Engineer: What surface does this 94-residue minibinder cover? Its target is a pentapeptide repeat-containing protein from Bacillales.

Target: MTNKDVTAKGMDLTKSDLKNFDLQATDLKYGKFYYSNLKATDYSQSDLTGCSFKCSNLDDAVFYGASLNKAIFDKSDLKNASF

Starting binder: MMSKELRKKLIDKLRKVLGDDPFPLSKESRESLAEFLENVDELTSDDKIVIRLIILNRAASKYLERYPESPNYEKIKKHLKEIKKLLKEVEEEQ

Modelled complex:
Amino acid sequence: MTNKDVTAKGMDLTKSDLKNFDLQATDLKYGKFYYSNLKATDYSQSDLTGCSFKCSNLDDAVFYGASLNKAIFDKSDLKNASF
Amino acid sequence: MMSKELRKKLIDKLRKVLGDDPFPLSKESRESLAEFLENVDELTSDDKIVIRLIILNRAASKYLERYPESPNYEKIKKHLKEIKKLLKEVEEEQ
């Protein structure tokens, strides 16, 4: 049986495909994006505090004005990402 | 964990927004959502379904704020009300 954290914090988006989505100005604190396709996703002005993007594709992603405190990018791809 | 009934409501709402009900998504976002919906199954995590509804809720809210005179205003306002109700039901099941 798989238990998931049911709070708004810590959504488990492991192995998700959110490519090309507009996630501007969104509260995503402590989200888990492990092994995800996040290519060209727009996180401008979003709260990504404590998010983990480990092993995810963030090529062309946009982070202008985003909060990235304590965010983890280990082994992620960030080619052409904008900050 | 959510009930089968609520999960179906969320998936049906995602399909309706993509289908005949115009919604302010870029072409690329509509294509990504279409691909998701073609492959959604009972093994797809509820969080992956919920995040897409959260994205739609925010997109609807931003559209109504920016374009108060849009000919689609009332239709999108109805979508926003329905999306917010569904998200509240998700919270109540947690």

Analyst: It covers loops where the target's nonpolar Met11, Leu13, Phe21 and Leu23 lie among acidic side chains and accessible backbone. All structures and binding changes here are computed, not measured.

Engineer: Is D47N+R52V+Q94V a stronger or weaker binder than the start?

Analyst: Far weaker, as predicted, so the start remains the running best. In binder helix 3, Asp47 rests against target Met11 and hydrogen-bonds to the target backbone at Asp12, as Arg52 does at Asp17. Binder Gln94 only grazes the target. The variant has no reliable placement, so no single swap can be blamed.

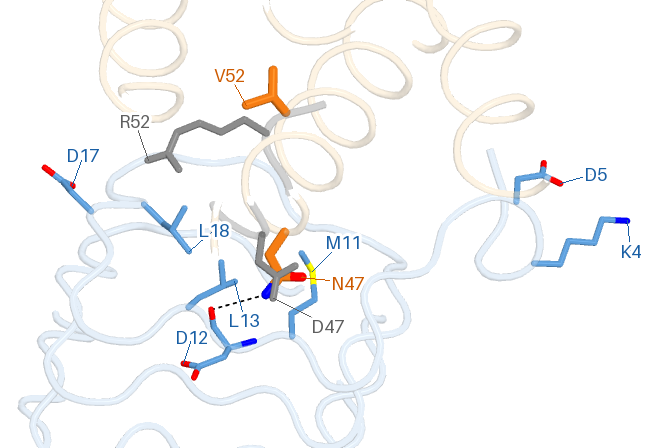
D47N+R52V, with old side chains gray, new ones orange, and target residues including Met11, Asp12 and Asp17 blue. Here and below, any dashes link polar atoms that lie close in one sampled model; the description keeps to bonds found in a majority of the models.

Engineer: Would D47E+R52Y+R58P compromise the binder's hold?

Analyst: Yes, severely, in the model. Binder Arg58 makes a salt bridge with target Asp22 and bonds to the backbone of target Gln24. Proline can do neither and may distort helix 3, but the variant's contacts are uncertain and the other swaps may contribute.

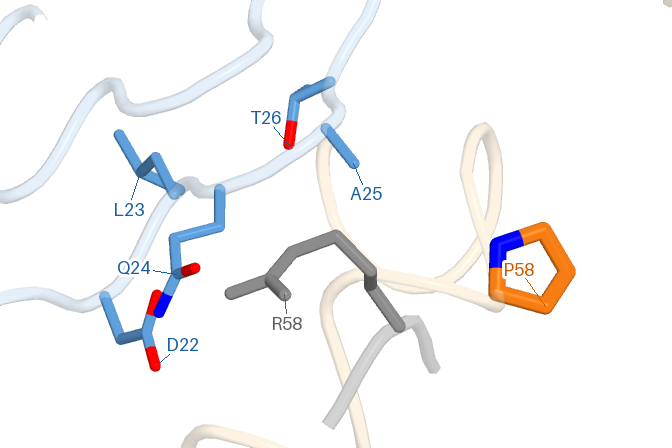
R58P beside target Asp22 and Gln24.

Engineer: Does D47Y+R52F+K62R tighten or loosen the complex?

Analyst: It loosens the modelled complex greatly, leaving no dependable arrangement. Aromatic rings replace the binder's charged Asp47 and Arg52, plausibly sacrificing their bonds to the target backbone. Binder Lys62 only brushes target Asp22 and Gln24 beforehand.

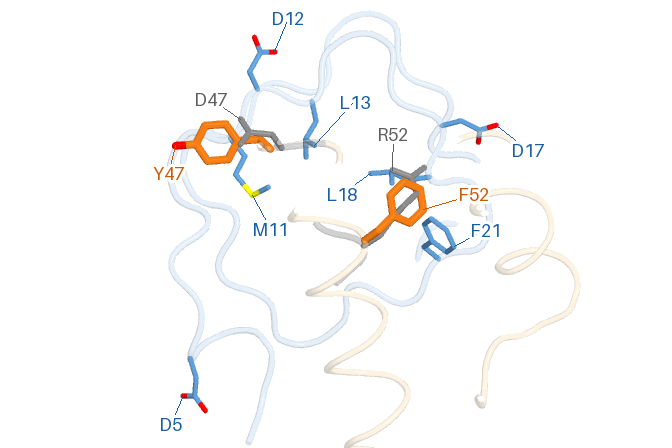
D47Y+R52F near target Met11, Asp12, Asp17 and Phe21.

Engineer: True or false: S29K+D47F changes binding very little.

Analyst: False; predicted binding deteriorates sharply. Binder Ser29, in helix 2, bonds to the backbone of target Asn20, and lysine may fit poorly there. Phenylalanine's ring cannot reproduce binder Asp47's hydrogen bond. With no trustworthy complex, either cause is conjecture.

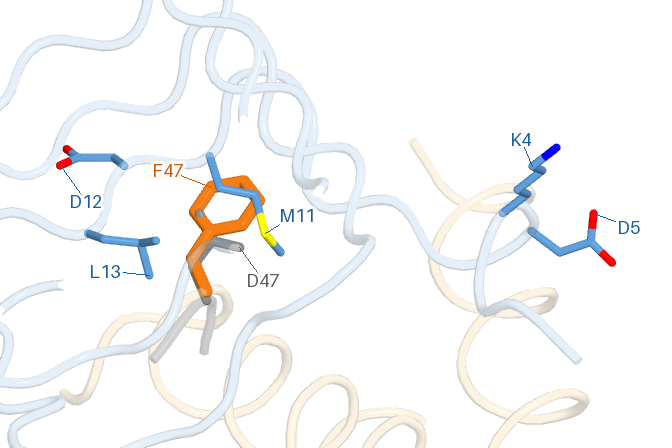
D47F beside target Met11 and Asp12.

Engineer: Does S29A+S32N+K84R bind more tightly than the running best?

Analyst: Yes, it is predicted to, and it becomes the running best. In helix 2, binder Ala29 gives up the bond to target Asn20, while binder Asn32 gains one to target Asp17; both still touch target Phe21. Binder Arg84 merely skims the target. Asparagine's longer reach may explain the gain, though this step doesn't isolate it.

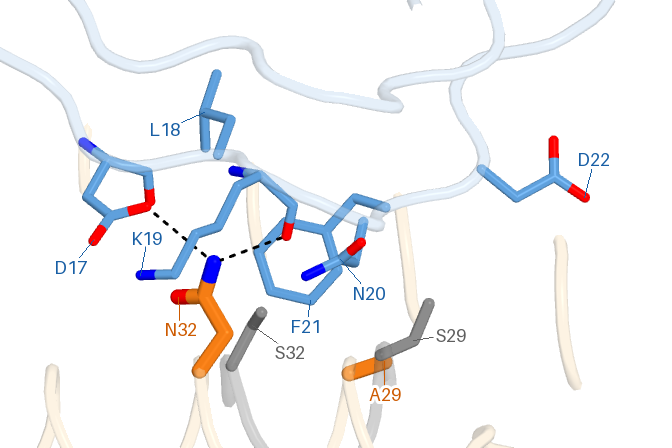
S29A+S32N near target Asp17, Asn20 and Phe21.

Engineer: Is binding preserved with K8E+K48L added?

Analyst: No, computed binding is reduced, so neither swap stays. Binder position 8, in helix 1, has no lasting contact either way. Binder Lys48 bonds to the backbone of target Thr14, whereas leucine lies against target Leu13 and Ser16. That packing may not repay the lost bond.

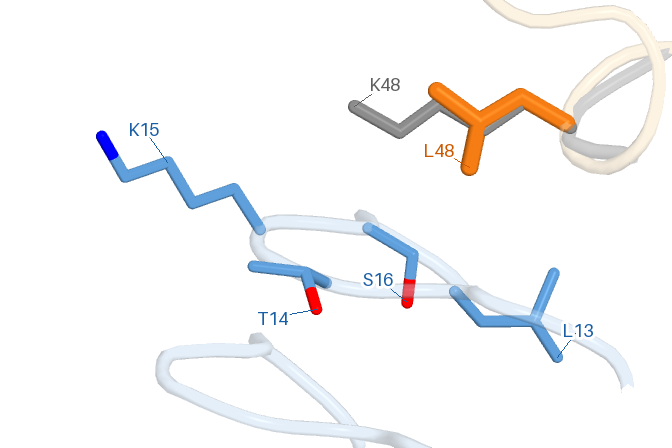
K48L beside target Leu13, Thr14 and Ser16.

Engineer: Is D21H+R52H stronger or weaker than the running best?

Analyst: Stronger, by prediction, and both swaps carry forward. Binder position 21, in a loop, has no steady contact before or after. Binder His52 trades arginine's bond to the backbone of target Asp17 for contact with target Phe21. A compact ring may suit that aromatic neighbour, although either swap could be responsible.

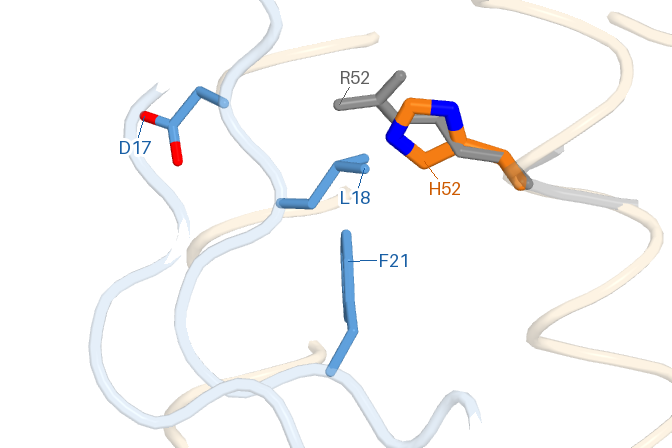
R52H near target Asp17 and Phe21.

Engineer: Would I51L+I54Y compromise the hold?

Analyst: Yes, the expected hold is far weaker. In helix 3, binder Leu51 keeps isoleucine's contacts with target Met11, Leu13, Leu18 and Leu23. Binder Ile54 meets target Val6, Ala8 and Met11, but tyrosine retains only Met11, perhaps being too bulky. Despite new contacts elsewhere, binder Asn32 loses its bond to target Asp17, and binder Glu35 its salt bridge to target Lys19.

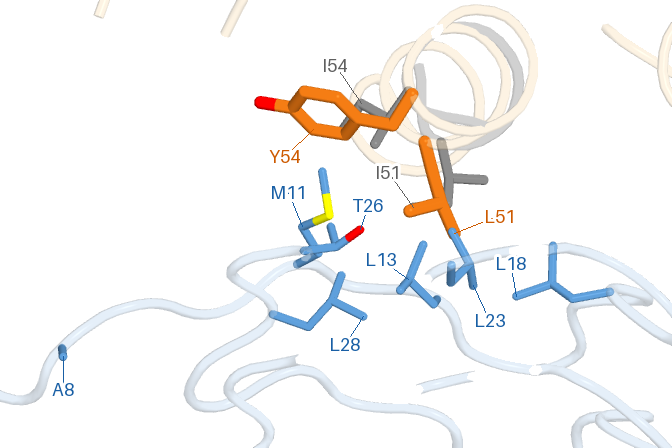
I51L+I54Y among target Ala8, Met11, Leu13, Leu18 and Leu23.

Engineer: Does I54V+R58Y tighten or loosen the complex?

Analyst: It loosens the modelled complex considerably. The binder's smaller Val54 reaches only target Val6. Binder Tyr58 still bonds to target Gln24 and adds contact with target Asn3, but cannot form the salt bridge to target Asp22. Binder Glu35's bridge goes too. Lost packing and lost charge pairing may both matter.

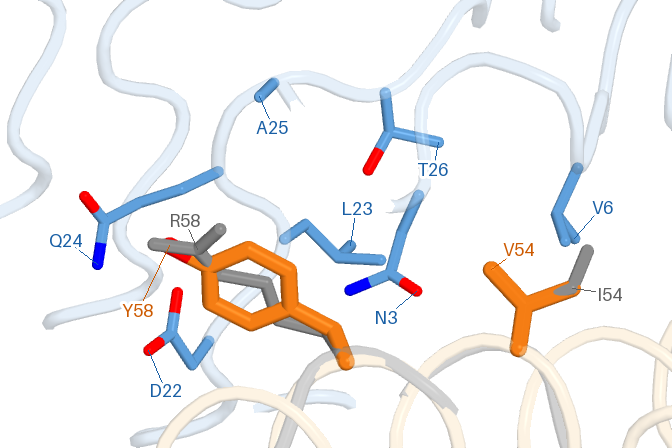
I54V+R58Y near target Val6, Asp22 and Gln24.

Engineer: True or false: D47L+N57F makes little difference.

Analyst: False; predicted binding falls steeply, and the binder's placement becomes uncertain. In helix 3, binder Asp47 bonds to the backbone of target Asp12, and binder Asn57 to target Asn3. Nonpolar side chains cannot supply those bonds, which may explain the loss.

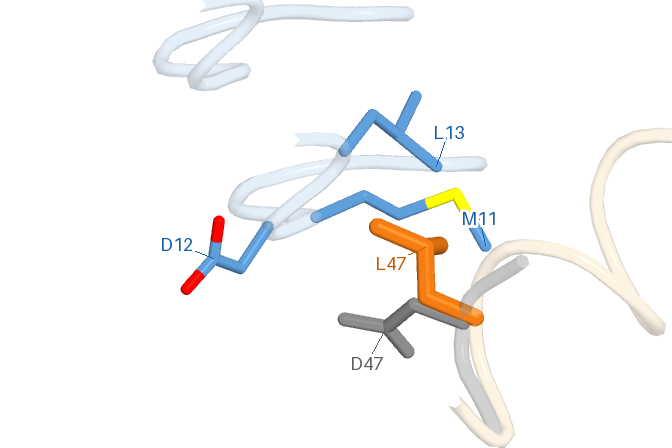
D47L laid onto the earlier design's pose, beside target Met11, Asp12 and Leu13.

Engineer: Does A29K+N32Q+N57L bind more tightly than the running best?

Analyst: No, modelled binding is weaker. Binder Lys29 adds contact with target Asn20, and binder Gln32 keeps asparagine's bonds to target Asp17 and Lys19. However, binder Leu57 loses the bond to target Asn3. Elsewhere, the binder's Glu28, Glu35 and His52 lose contacts while its Ser45 and Lys48 gain some, apparently a poor trade.

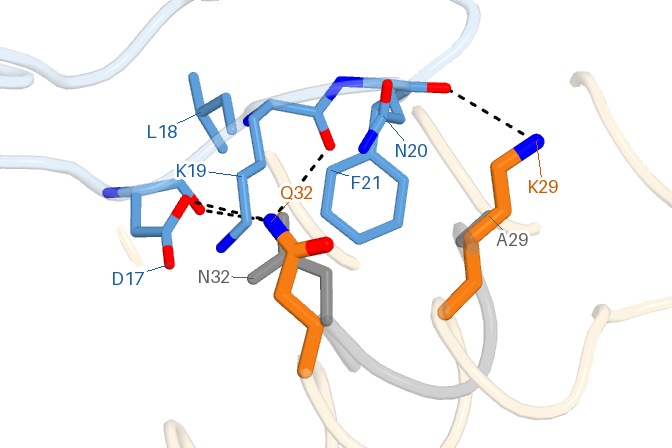
A29K+N32Q near target Asp17, Lys19, Asn20 and Phe21.

Engineer: Is binding preserved with L33V+R58W?

Analyst: No, it is predicted to drop heavily. Binder Leu33, in helix 2, hardly reaches target Phe21, so suspicion falls on tryptophan, which lacks arginine's charge for pairing with target Asp22. No credible complex emerges to confirm that.

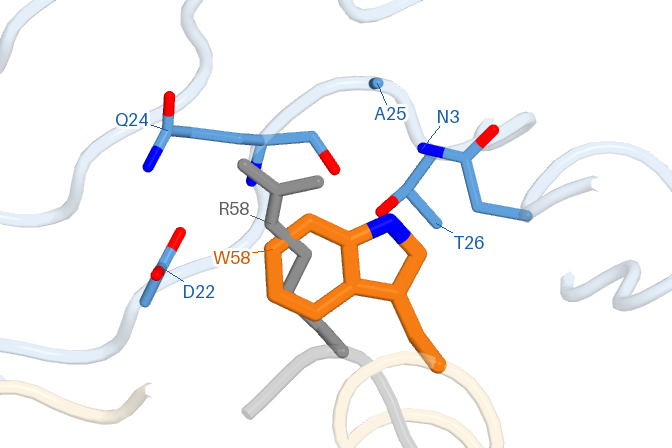
R58W beside target Asp22 and Gln24.

Engineer: Is L33W+I51V+I55M stronger or weaker?

Analyst: Far weaker in the prediction, with no settled binding geometry. Binder Ile51 sits in the target's nonpolar cluster, and binder Ile55, a turn along, meets target Phe21 and Leu23. Shorter valine and flexible methionine may fit less snugly, while tryptophan could crowd target Phe21.

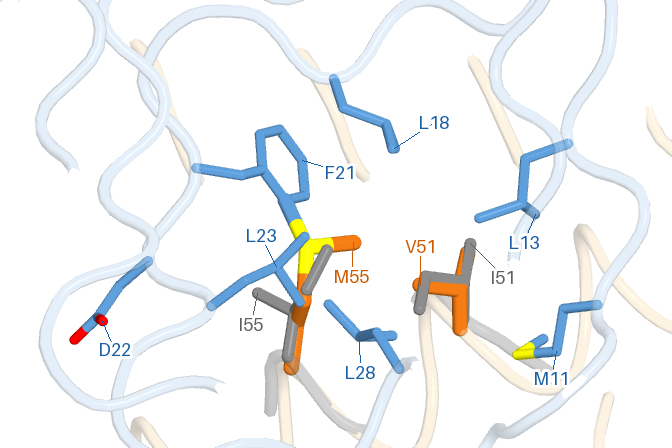
I51V+I55M among target Met11, Leu13, Phe21 and Leu23.

Engineer: Would N32I+H52L+I55M compromise the hold?

Analyst: Yes, the computed loss is large. Binder Ile32 still touches target Asp17, Lys19 and Phe21, but without asparagine's hydrogen bonds. Binder Leu52 and Met55 both meet target Phe21, though methionine loses target Leu23, and binder Ala29 and Glu35 lose contacts too. Covering polar groups without bonding to them is probably part of the cost.

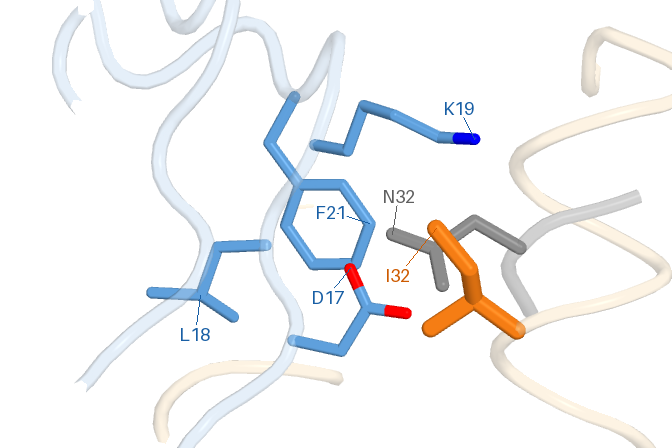
N32I beside target Asp17, Lys19 and Phe21.

Engineer: Does K8E+F23R tighten or loosen the complex?

Analyst: Neither; modelled binding is about unchanged, and the running best stands. Neither binder position steadily contacts the target, though binder Ile54 slips off target Ala8. Since K8E is tolerated in this step, K48L is the likelier cause of the earlier K8E+K48L loss.

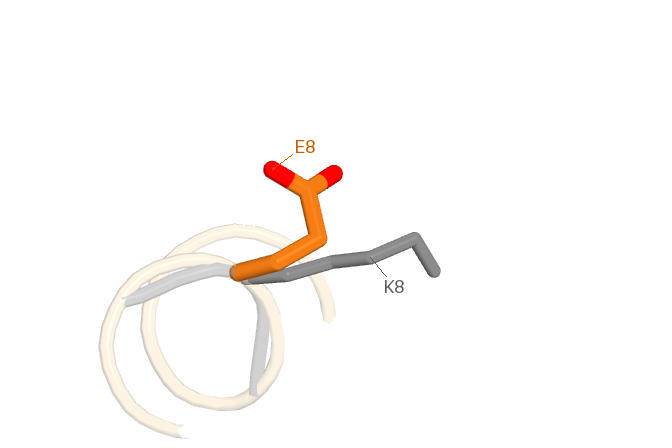
K8E, with no target residue close enough to draw.

Engineer: True or false: D12E+L43K+V50I changes binding very little.

Analyst: True, as predicted, and these swaps are not kept. Binder positions 12 and 43, in helix 1 and a loop, make no lasting contact. In helix 3, binder Ile50 leans on target Met11 just as valine does, suggesting room for either.

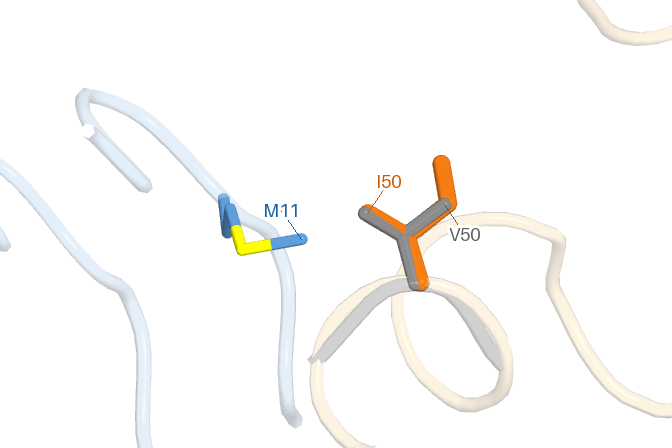
V50I beside target Met11.

Engineer: Which design is best overall?

Analyst: The one carrying D21H+S29A+S32N+R52H+K84R, with a confidently modelled interface and far better predicted binding than the start.

Final binder: MMSKELRKKLIDKLRKVLGDHPFPLSKEARENLAEFLENVDELTSDDKIVIHLIILNRAASKYLERYPESPNYEKIKKHLKEIRKLLKEVEEEQ

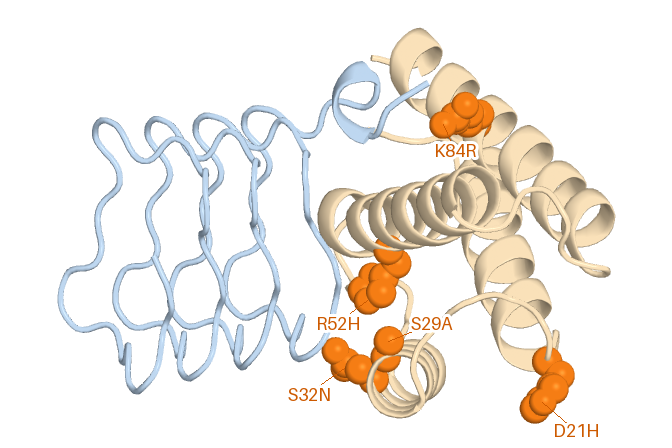
The final complex, with the target pale blue, the binder pale orange and side chains changed from the start as orange spheres.

Engineer: What does this target want from a binder?

Analyst: The predictions favor an aliphatic face on binder helix 3: Ile51, Ile54 and Ile55, with valine or isoleucine at 50, covering the target's nonpolar patch from Val6 and Met11 to Phe21 and Leu23. Around it, they favor binder Asp47 and Lys48 bonding to target backbone, binder Asn57 meeting target Asn3, and the binder's positive Arg58 and Lys62 pairing with target Asp22.

Beside target Phe21, the favored binder combination is a small Ala29, a compact His52 and the amide of Asn32, which bonds to target Asp17 and the backbone of target Lys19. Binder Glu35 adds a salt bridge to that lysine.

The predictions discourage replacing the hydrogen-bonding residues with nonpolar ones, removing Arg58's charge, or reshaping the binder's central isoleucines. Because the swaps come in groups, each single-position preference remains an inference.